# Fitting a minibinder to an ankyrin repeat protein

The surface this binder covers lies near the N-terminus of an ankyrin repeat domain-containing protein from Actinomycetes. It is built from short helices and their adjoining loops, with acidic side chains interspersed among nonpolar ones.

Target sequence: MTNTDIDRETLRELADEGNEVALERLADMADAAGDLGELSELLDEGCMHAGFLLTRRAVANGDLRELQQISDAGYDEAGSELNRLLEAPAGGHEGPGSDRLP

The starting design, a helical minibinder of 80 residues: MSEEERRREEEARRFREFLLEFIERLRRRGGARLSPTARELLEWLVERFEQKYLEAEEGERARIAAKGLRLARRILERAQ

A model of the two together, with the target as the first chain:
């Protein structure tokens, strides 16, 4: 029996009682499973660690829309990352006038 | 502090002690070395449920205590 991993049901009950560590553990489990939907739900519940995990994935994928959605859910670092990527020269170099010239 | 408030605080403190003794008894029985996560969760659980017990209406205290004991057991089962 692996006793270093608390089962999901128990973690969920602890999280429902307000335990932030349980929320973080649930987020780690969701990330390991690639369950982005669960990560988004955890972020909506206030788990900033879920926001970090989602943001890291979105940055790695260059997914600007996902970064906006993560920021809208309350994780401000995603908005910072989005702004950083939008300020990268590629957009101004590759598409002059399409974004800035109505 | 009122006499009622002092009584409620003493009752919550007794519940905390009971919960700590329960946790220690289960830990010794299982022989488990607790992961840092399990230890942190148990410490949080004790403080959280002491507060819940203090604030609870008399009719809800048994339910709160039972839930605290059940969650503590589940954390410790994974440590064993």
């Amino acid at each position: 029996m692996t006793n270093t991993d608390i089962d999901r049901e128990t973690l969920r009950e602890l999280a429902d009682e307000g335990n932030e560590v349980a929320l973080e553990r649930l987020a780690d489990m969701a990330d390991a499973a690639g369950d982005l939907g669960e990560l988004s739900e955890l972020l909506d519940e206030g788990c900033m660690h879920a926001g970090f995990l989602l943001t890291r994935r979105a940055v790695a994928n260059g997914d600007l829309r996902e970064l906006q959605q993560i920021s809208d859910a309350g994780y401000d670092e995603a908005g910072s990352e989005l702004n950083r990527l939008l300020e990268a020269p590629a957009g101004g170099h590759e598409g002059p006038g399409s974004d800035r010239l109505p | 502090m009122s006499e009622e408030e002092r009584r409620r605080e003493e009752e919550a403190r007794r519940f905390r002690e009971f919960l700590l003794e329960f946790i220690e008894r289960l830990r010794r029985r299982g022989g488990a070395r607790l992961s840092p996560t399990a230890r942190e969760l148990l410490e949080w659980l004790v403080e959280r449920f002491e507060q819940k017990y203090l604030e609870a209406e008399e009719g809800e205290r048994a339910r709160i205590a039972a839930k605290g004991l059940r969650l503590a057991r589940r954390i410790l089962e994974r440590a064993q």

The binder meets the target with its second and third helices. Each mutant is made from, and compared with, the working design, meaning the best one so far. All structures and binding effects here are predictions from computer-built interfaces, not measurements. Residues belong to the binder unless identified as the target's.

## 1. Leu41 to Phe, Trp44 to Asn, Arg48 to Lys and Arg78 to His

On helix 2, Leu41 touches target Leu14 and Val21, Trp44 covers target Glu17, Gly18 and Asn19, and Arg48 hydrogen-bonds to the backbone of target Glu17. On helix 3, Arg78 contacts target Asn3, Ile6 and Asp7. What happens when they become Phe, Asn, Lys and His, respectively?

Result: The modelled interaction gets weaker, and the starting design stays. No reliable binding arrangement emerges, and the loss cannot be assigned to any one mutation.

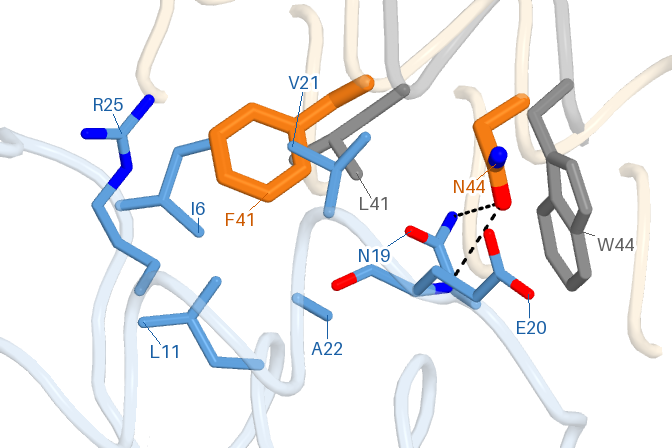
Leu41 to Phe and Trp44 to Asn, with old side chains gray, new ones orange, and target residues, including Ile6, Asn19 and Val21, blue. Dashes in these pictures mark polar contacts in a single prediction; the text follows the consensus of the predictions, so the two can differ.

## 2. Arg29 to Lys

Arg29 sits on helix 1 and has no lasting contact with the target. Does exchanging it for lysine matter?

Result: The prediction is essentially unchanged, so Arg29 stays. Lysine preserves the positive charge and likewise does not engage the target.

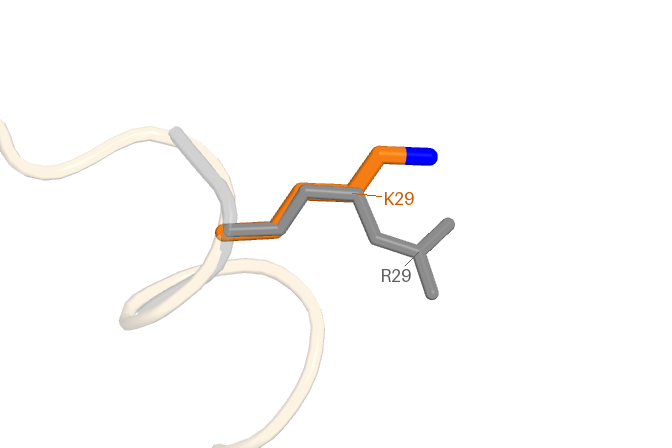
Arg29 to Lys, with no target residue near enough to draw.

## 3. Arg74 to Trp

From helix 3, Arg74 forms salt bridges with target Asp7 and Glu9, while resting against and hydrogen-bonding to target Thr10. How does tryptophan fare here?

Result: This mutant comes out far behind in the prediction and is dropped. Its placement on the target is uncertain, but a broad, rigid ring probably fits this polar patch poorly.

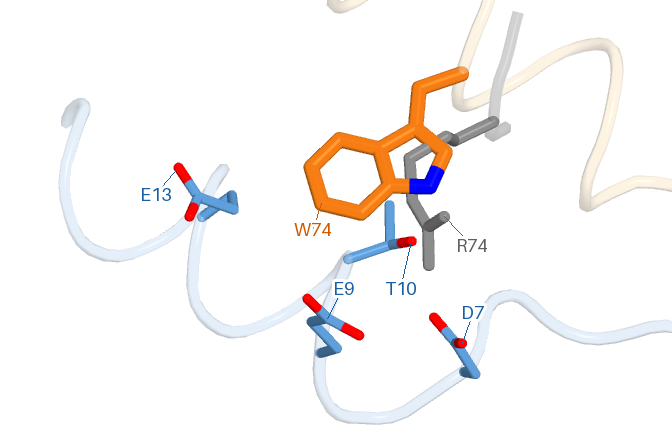
Arg74 to Trp beside target Asp7, Glu9, Thr10 and Glu13.

## 4. Ala38 to Met

Ala38, on helix 2, only grazes target Ile6. What does the longer reach of methionine do?

Result: The calculation finds little difference, and Ala38 remains. Methionine does settle against target Ile6, a reminder that an added contact need not improve a design.

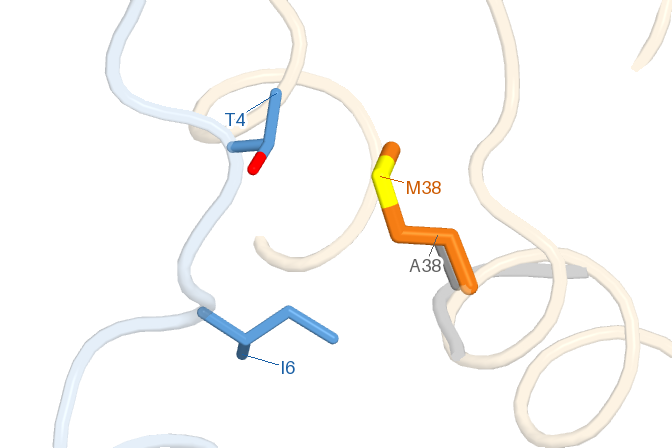
Ala38 to Met near target Thr4 and Ile6.

## 5. Thr37 to Leu

Thr37, also on helix 2, lies against target Arg25. What if this small polar residue becomes leucine?

Result: The modelled interaction gets stronger, and Leu37 enters the working design. It still touches target Arg25 and now reaches target Ile6. A larger nonpolar side chain probably suits the space between the isoleucine and the arginine's hydrocarbon stem.

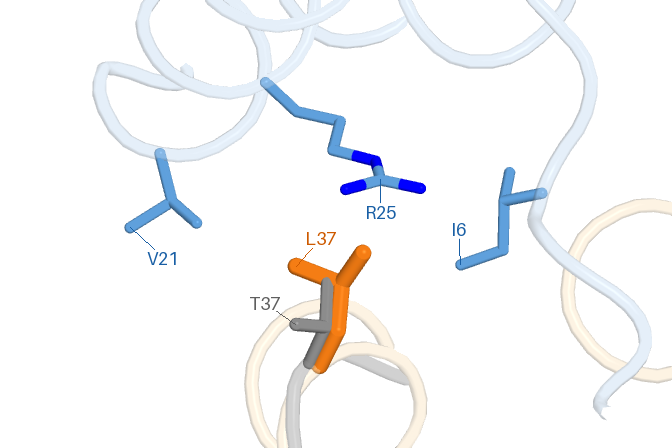
Thr37 to Leu with target Ile6, Val21 and Arg25.

## 6. Phe49 to Ile

The ring of Phe49, on helix 2, rests on target Glu17. How does isoleucine, nonpolar but differently shaped, compare?

Result: The mutation is expected to hurt, so Phe49 stays. Isoleucine makes no persistent contact with the target, suggesting that its shorter, branched side chain cannot fill the ring's place.

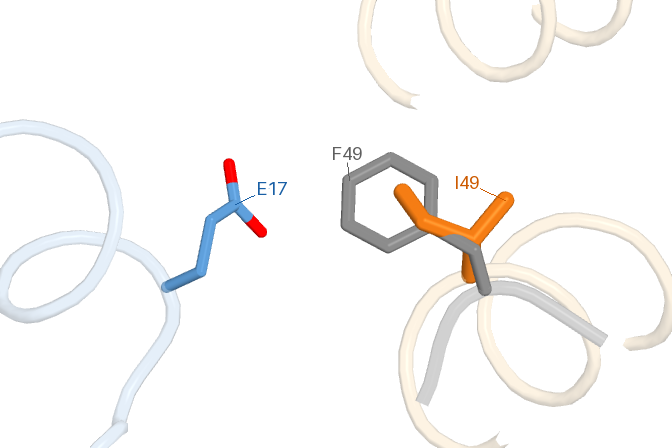
Phe49 to Ile beside target Glu17.

## 7. Arg74 to Thr

In the working design, Arg74 pairs with target Asp7, Glu9 and Glu13 and hydrogen-bonds to target Thr10. What follows from putting threonine there?

Result: Threonine is disfavored by the calculation and is not kept. It touches target Thr10, but the salt bridges and hydrogen bond are gone. Their loss may matter in this design, as may threonine's modest tendency to form helices.

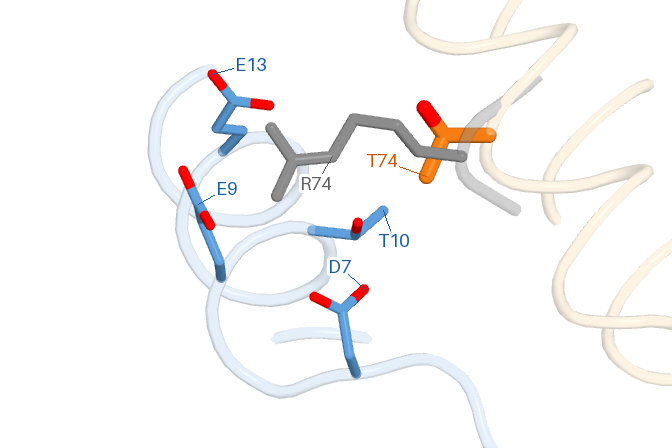
Arg74 to Thr facing target Asp7, Glu9, Thr10 and Glu13.

## 8. Trp44 to Ser

Trp44 spreads over target Glu17 and the target loop residues Gly18 and Asn19. What happens when it shrinks to serine?

Result: The mutant comes out ahead in the prediction and becomes the working design. Ser44 hydrogen-bonds to target Asn19 and the backbone of target Glu20, and touches target Val21. Leu41 gains contacts with target Leu11 and Ala22 and a backbone hydrogen bond to target Asn19, while Arg74 loses its salt bridges to target Asp7 and Glu9. Removing the bulky ring seems to let helix 2 sit closer.

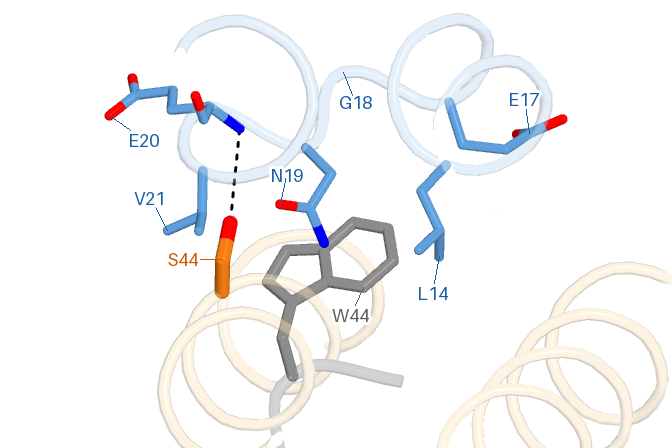
Trp44 to Ser with target Leu14 and the target stretch from Glu17 to Val21.

## 9. Leu41 to Ala

Leu41 now lies among target Ile6, Leu11, Leu14, Val21 and Ala22, with a backbone hydrogen bond to target Asn19. What is the effect of trimming it to alanine?

Result: The modelled interaction gets much weaker, and Leu41 is retained. The mutant finds no dependable position on the target. Alanine probably leaves this hydrophobic pocket unfilled.

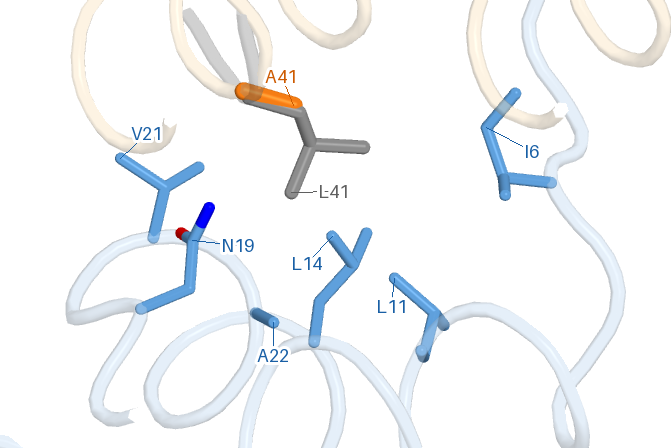
Leu41 to Ala, overlaid on the working design's pose, among target Ile6, Leu11, Leu14, Asn19, Val21 and Ala22.

## 10. Phe49 to Tyr

Phe49 still leans on target Glu17. What does adding a hydroxyl, to make tyrosine, do?

Result: The calculation strongly disfavors it, leaving Phe49 in place. Tyrosine hydrogen-bonds to target Glu17, but Lys52 stops lying against that glutamate, and Ser44 loses its bond to the backbone of target Glu20. Accommodating the hydroxyl may disturb the neighboring fit.

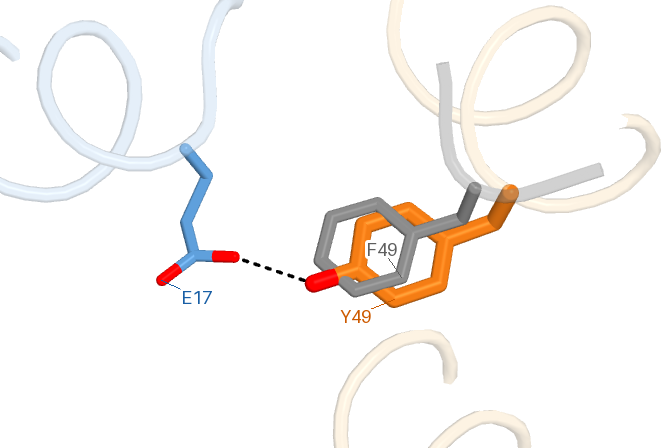
Phe49 to Tyr next to target Glu17.

## 11. Leu37 to Lys

Leu37 spans target Ile6 and Arg25. How does lysine, with its long stem and charged tip, fare there?

Result: It is expected to hurt badly, so leucine stays. The complex cannot be modelled with confidence, but a positive charge is plausibly unwelcome between a nonpolar side chain and an arginine.

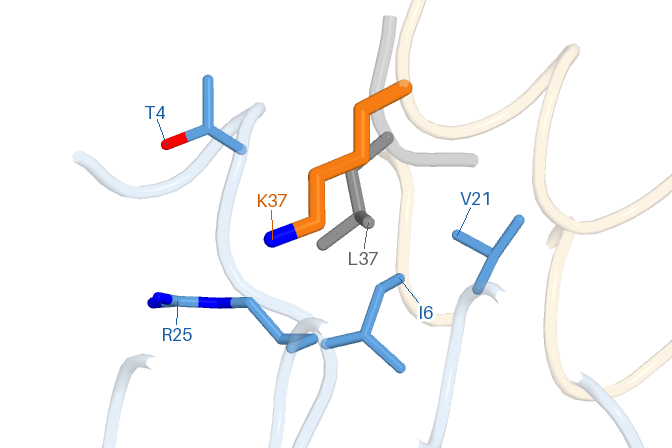
Leu37 to Lys, overlaid on the working design's pose, near target Thr4, Ile6, Val21 and Arg25.

## 12. Phe49 to Lys

Phe49 presents an uncharged ring to target Glu17. What if a positive lysine takes its place?

Result: The mutant falls far behind in the prediction and is set aside. No clear binding geometry appears. Lys52 and Lys67 already pair with target Glu17, so another lysine may crowd like charges together while giving up the ring's packing.

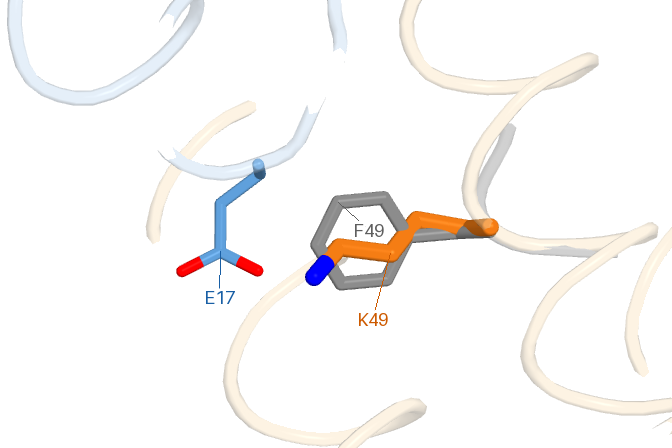
Phe49 to Lys, overlaid on the working design's pose, beside target Glu17.

## 13. Ile75 to Leu

Ile75, on helix 3, contacts target Leu14. Does its isomer leucine behave differently?

Result: The two come out about level in the prediction, and Ile75 stays. Leucine touches target Ile6 as well as target Leu14, but Leu37 loses the former and Leu41 the latter. The packing appears simply to be redistributed.

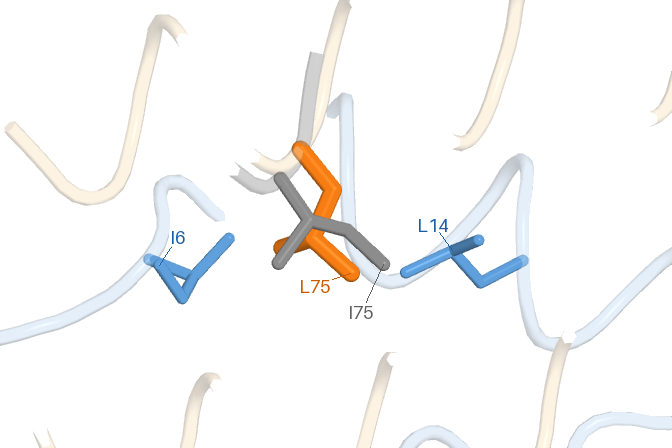
Ile75 to Leu with target Ile6 and Leu14.

## 14. Ile75 to Lys

With Ile75 still resting on target Leu14, what does a change to lysine bring?

Result: The modelled interaction becomes far weaker, and the mutation is discarded. There is no trustworthy structure to inspect, though the cost of burying a charge against nonpolar residues is a likely cause.

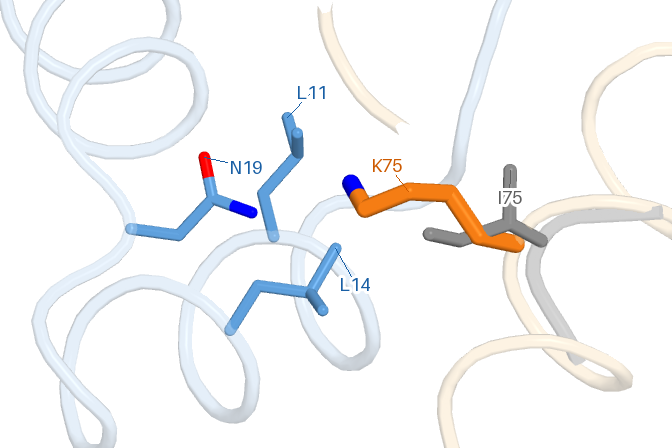
Ile75 to Lys, overlaid on the working design's pose, near target Leu11, Leu14 and Asn19.

## 15. Leu37 to Gln

Leu37 touches target Ile6 and Arg25. How does glutamine, polar but uncharged, compare?

Result: Glutamine comes out behind in the prediction, so Leu37 remains. It lies against target Arg25 and hydrogen-bonds to it, but gives up target Ile6. Leu41 also loses target Leu14, and Ser44 its bond to target Glu20. As with threonine and lysine, polarity seems less useful here than nonpolar packing.

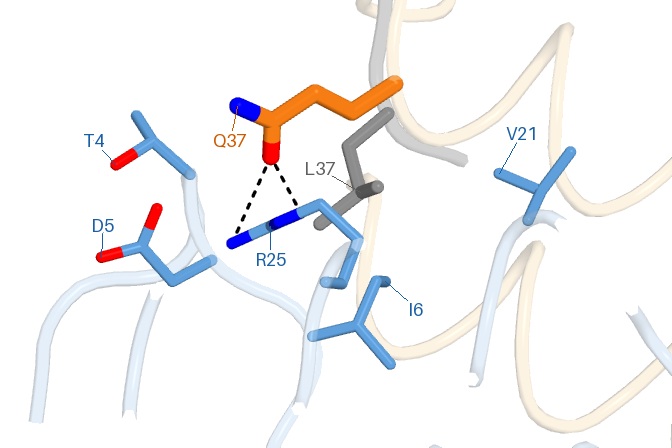
Leu37 to Gln among target Thr4, Asp5, Ile6, Val21 and Arg25.

## 16. Glu40 to Ala, Leu69 to Glu, Arg78 to Ser and Ala79 to Ser

Glu40, on helix 2, touches target Val21. On helix 3, Leu69 has no regular target partner, Arg78 forms a salt bridge with target Asp7, and Ala79 brushes target Asn3 and Ile6. What happens when they become Ala, Glu, Ser and Ser, respectively?

Result: The combination is favored by the calculation, and all four join the working design. Ala40 keeps the contact with target Val21, and Ser78 meets target Ile6 in place of the salt bridge. Glu69 stays off the interface, and Ser79 only skims target Ile6. Removing Glu40's charge near an acidic surface might help, but no mutation can be credited individually.

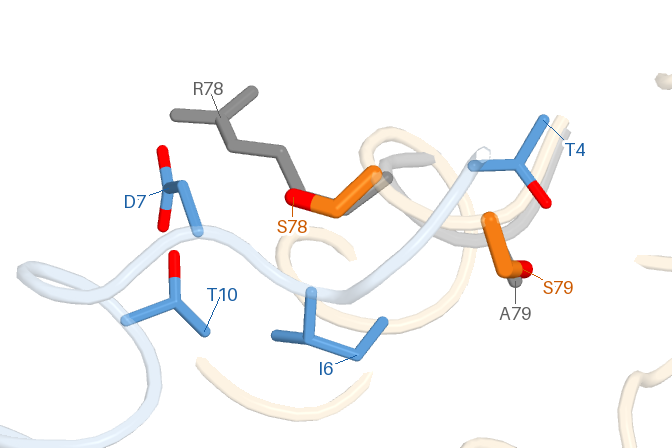
Arg78 to Ser and Ala79 to Ser near target Thr4, Ile6, Asp7 and Thr10.

## 17. Ser44 to Trp

Ser44 hydrogen-bonds to target Asn19 and touches target Val21. How does tryptophan fare in this updated setting?

Result: The modelled interaction gets much weaker, and Ser44 stays. The ring covers target Leu14, Glu17, Gly18 and Asn19, and Arg74 regains its salt bridge to target Glu9. However, Ala40 loses target Val21, and Leu41 loses target Leu11 and its backbone bond to target Asn19. This supports the idea that bulk here props helix 2 away from the pocket.

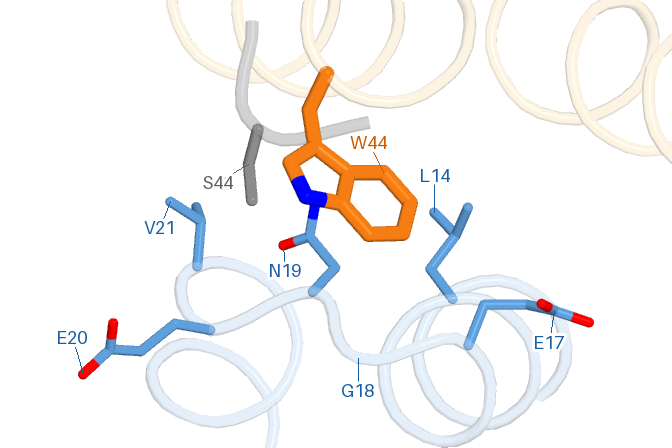
Ser44 to Trp with target Leu14 and the target stretch from Glu17 to Val21.

## 18. Arg74 to Leu

Arg74 now touches and hydrogen-bonds to target Thr10 and forms a salt bridge with target Glu13. What does leucine do in its place?

Result: The prediction hardly moves, and Arg74 is kept. Leucine makes only glancing contact with those residues, so the contacts do not explain the tie. Arginine may matter less in this working design, or leucine may suit the helix better than threonine or tryptophan.

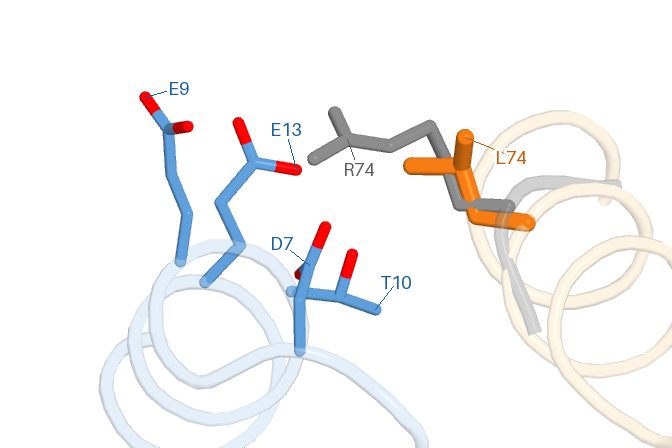
Arg74 to Leu beside target Asp7, Glu9, Thr10 and Glu13.

## The design and its target

The best design overall is mutant 16, which comes out far ahead of the start in the prediction and has a confidently modelled interface. It carries Thr37 to Leu, Glu40 to Ala, Trp44 to Ser, Leu69 to Glu, Arg78 to Ser and Ala79 to Ser.

Its sequence: MSEEERRREEEARRFREFLLEFIERLRRRGGARLSPLARALLESLVERFEQKYLEAEEGERARIAAKGERLARRILESSQ

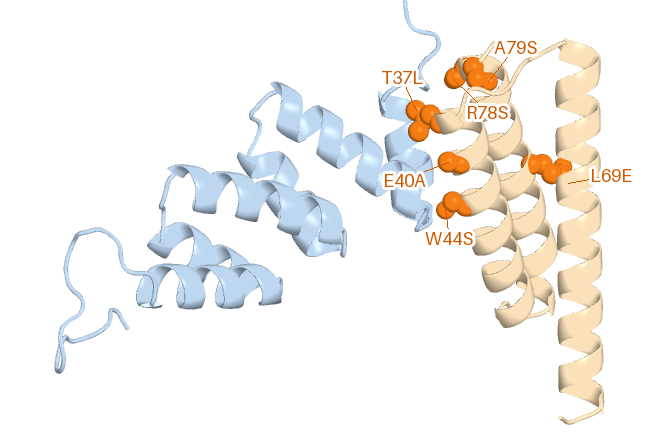
The whole final complex, with the target pale blue, the binder pale orange, and side chains that differ from the start as orange spheres.

The predictions favor a nonpolar center, with Leu41 filling the pocket formed by target Ile6, Leu11, Leu14, Val21 and Ala22. Beside it, they favor leucine at 37 and either isoleucine or leucine at 75. At 44 they prefer a small serine, which hydrogen-bonds to the target's loop and appears to let Leu41 settle in.

Around target Glu17, the preferred arrangement is the plain aromatic ring of Phe49, accompanied by salt bridges from Lys52 and Lys67. Arg70 and Arg74 pair with target Glu13. Of these four charged residues only Arg74 is tested, and leucine does about as well there in the final design.

The calculations argue against lysine at 37, 49 or 75, a shortened side chain at 41 or 49, and tryptophan at 44 or 74. They also discourage trading packing for a new hydrogen bond, as glutamine at 37 and tyrosine at 49 do.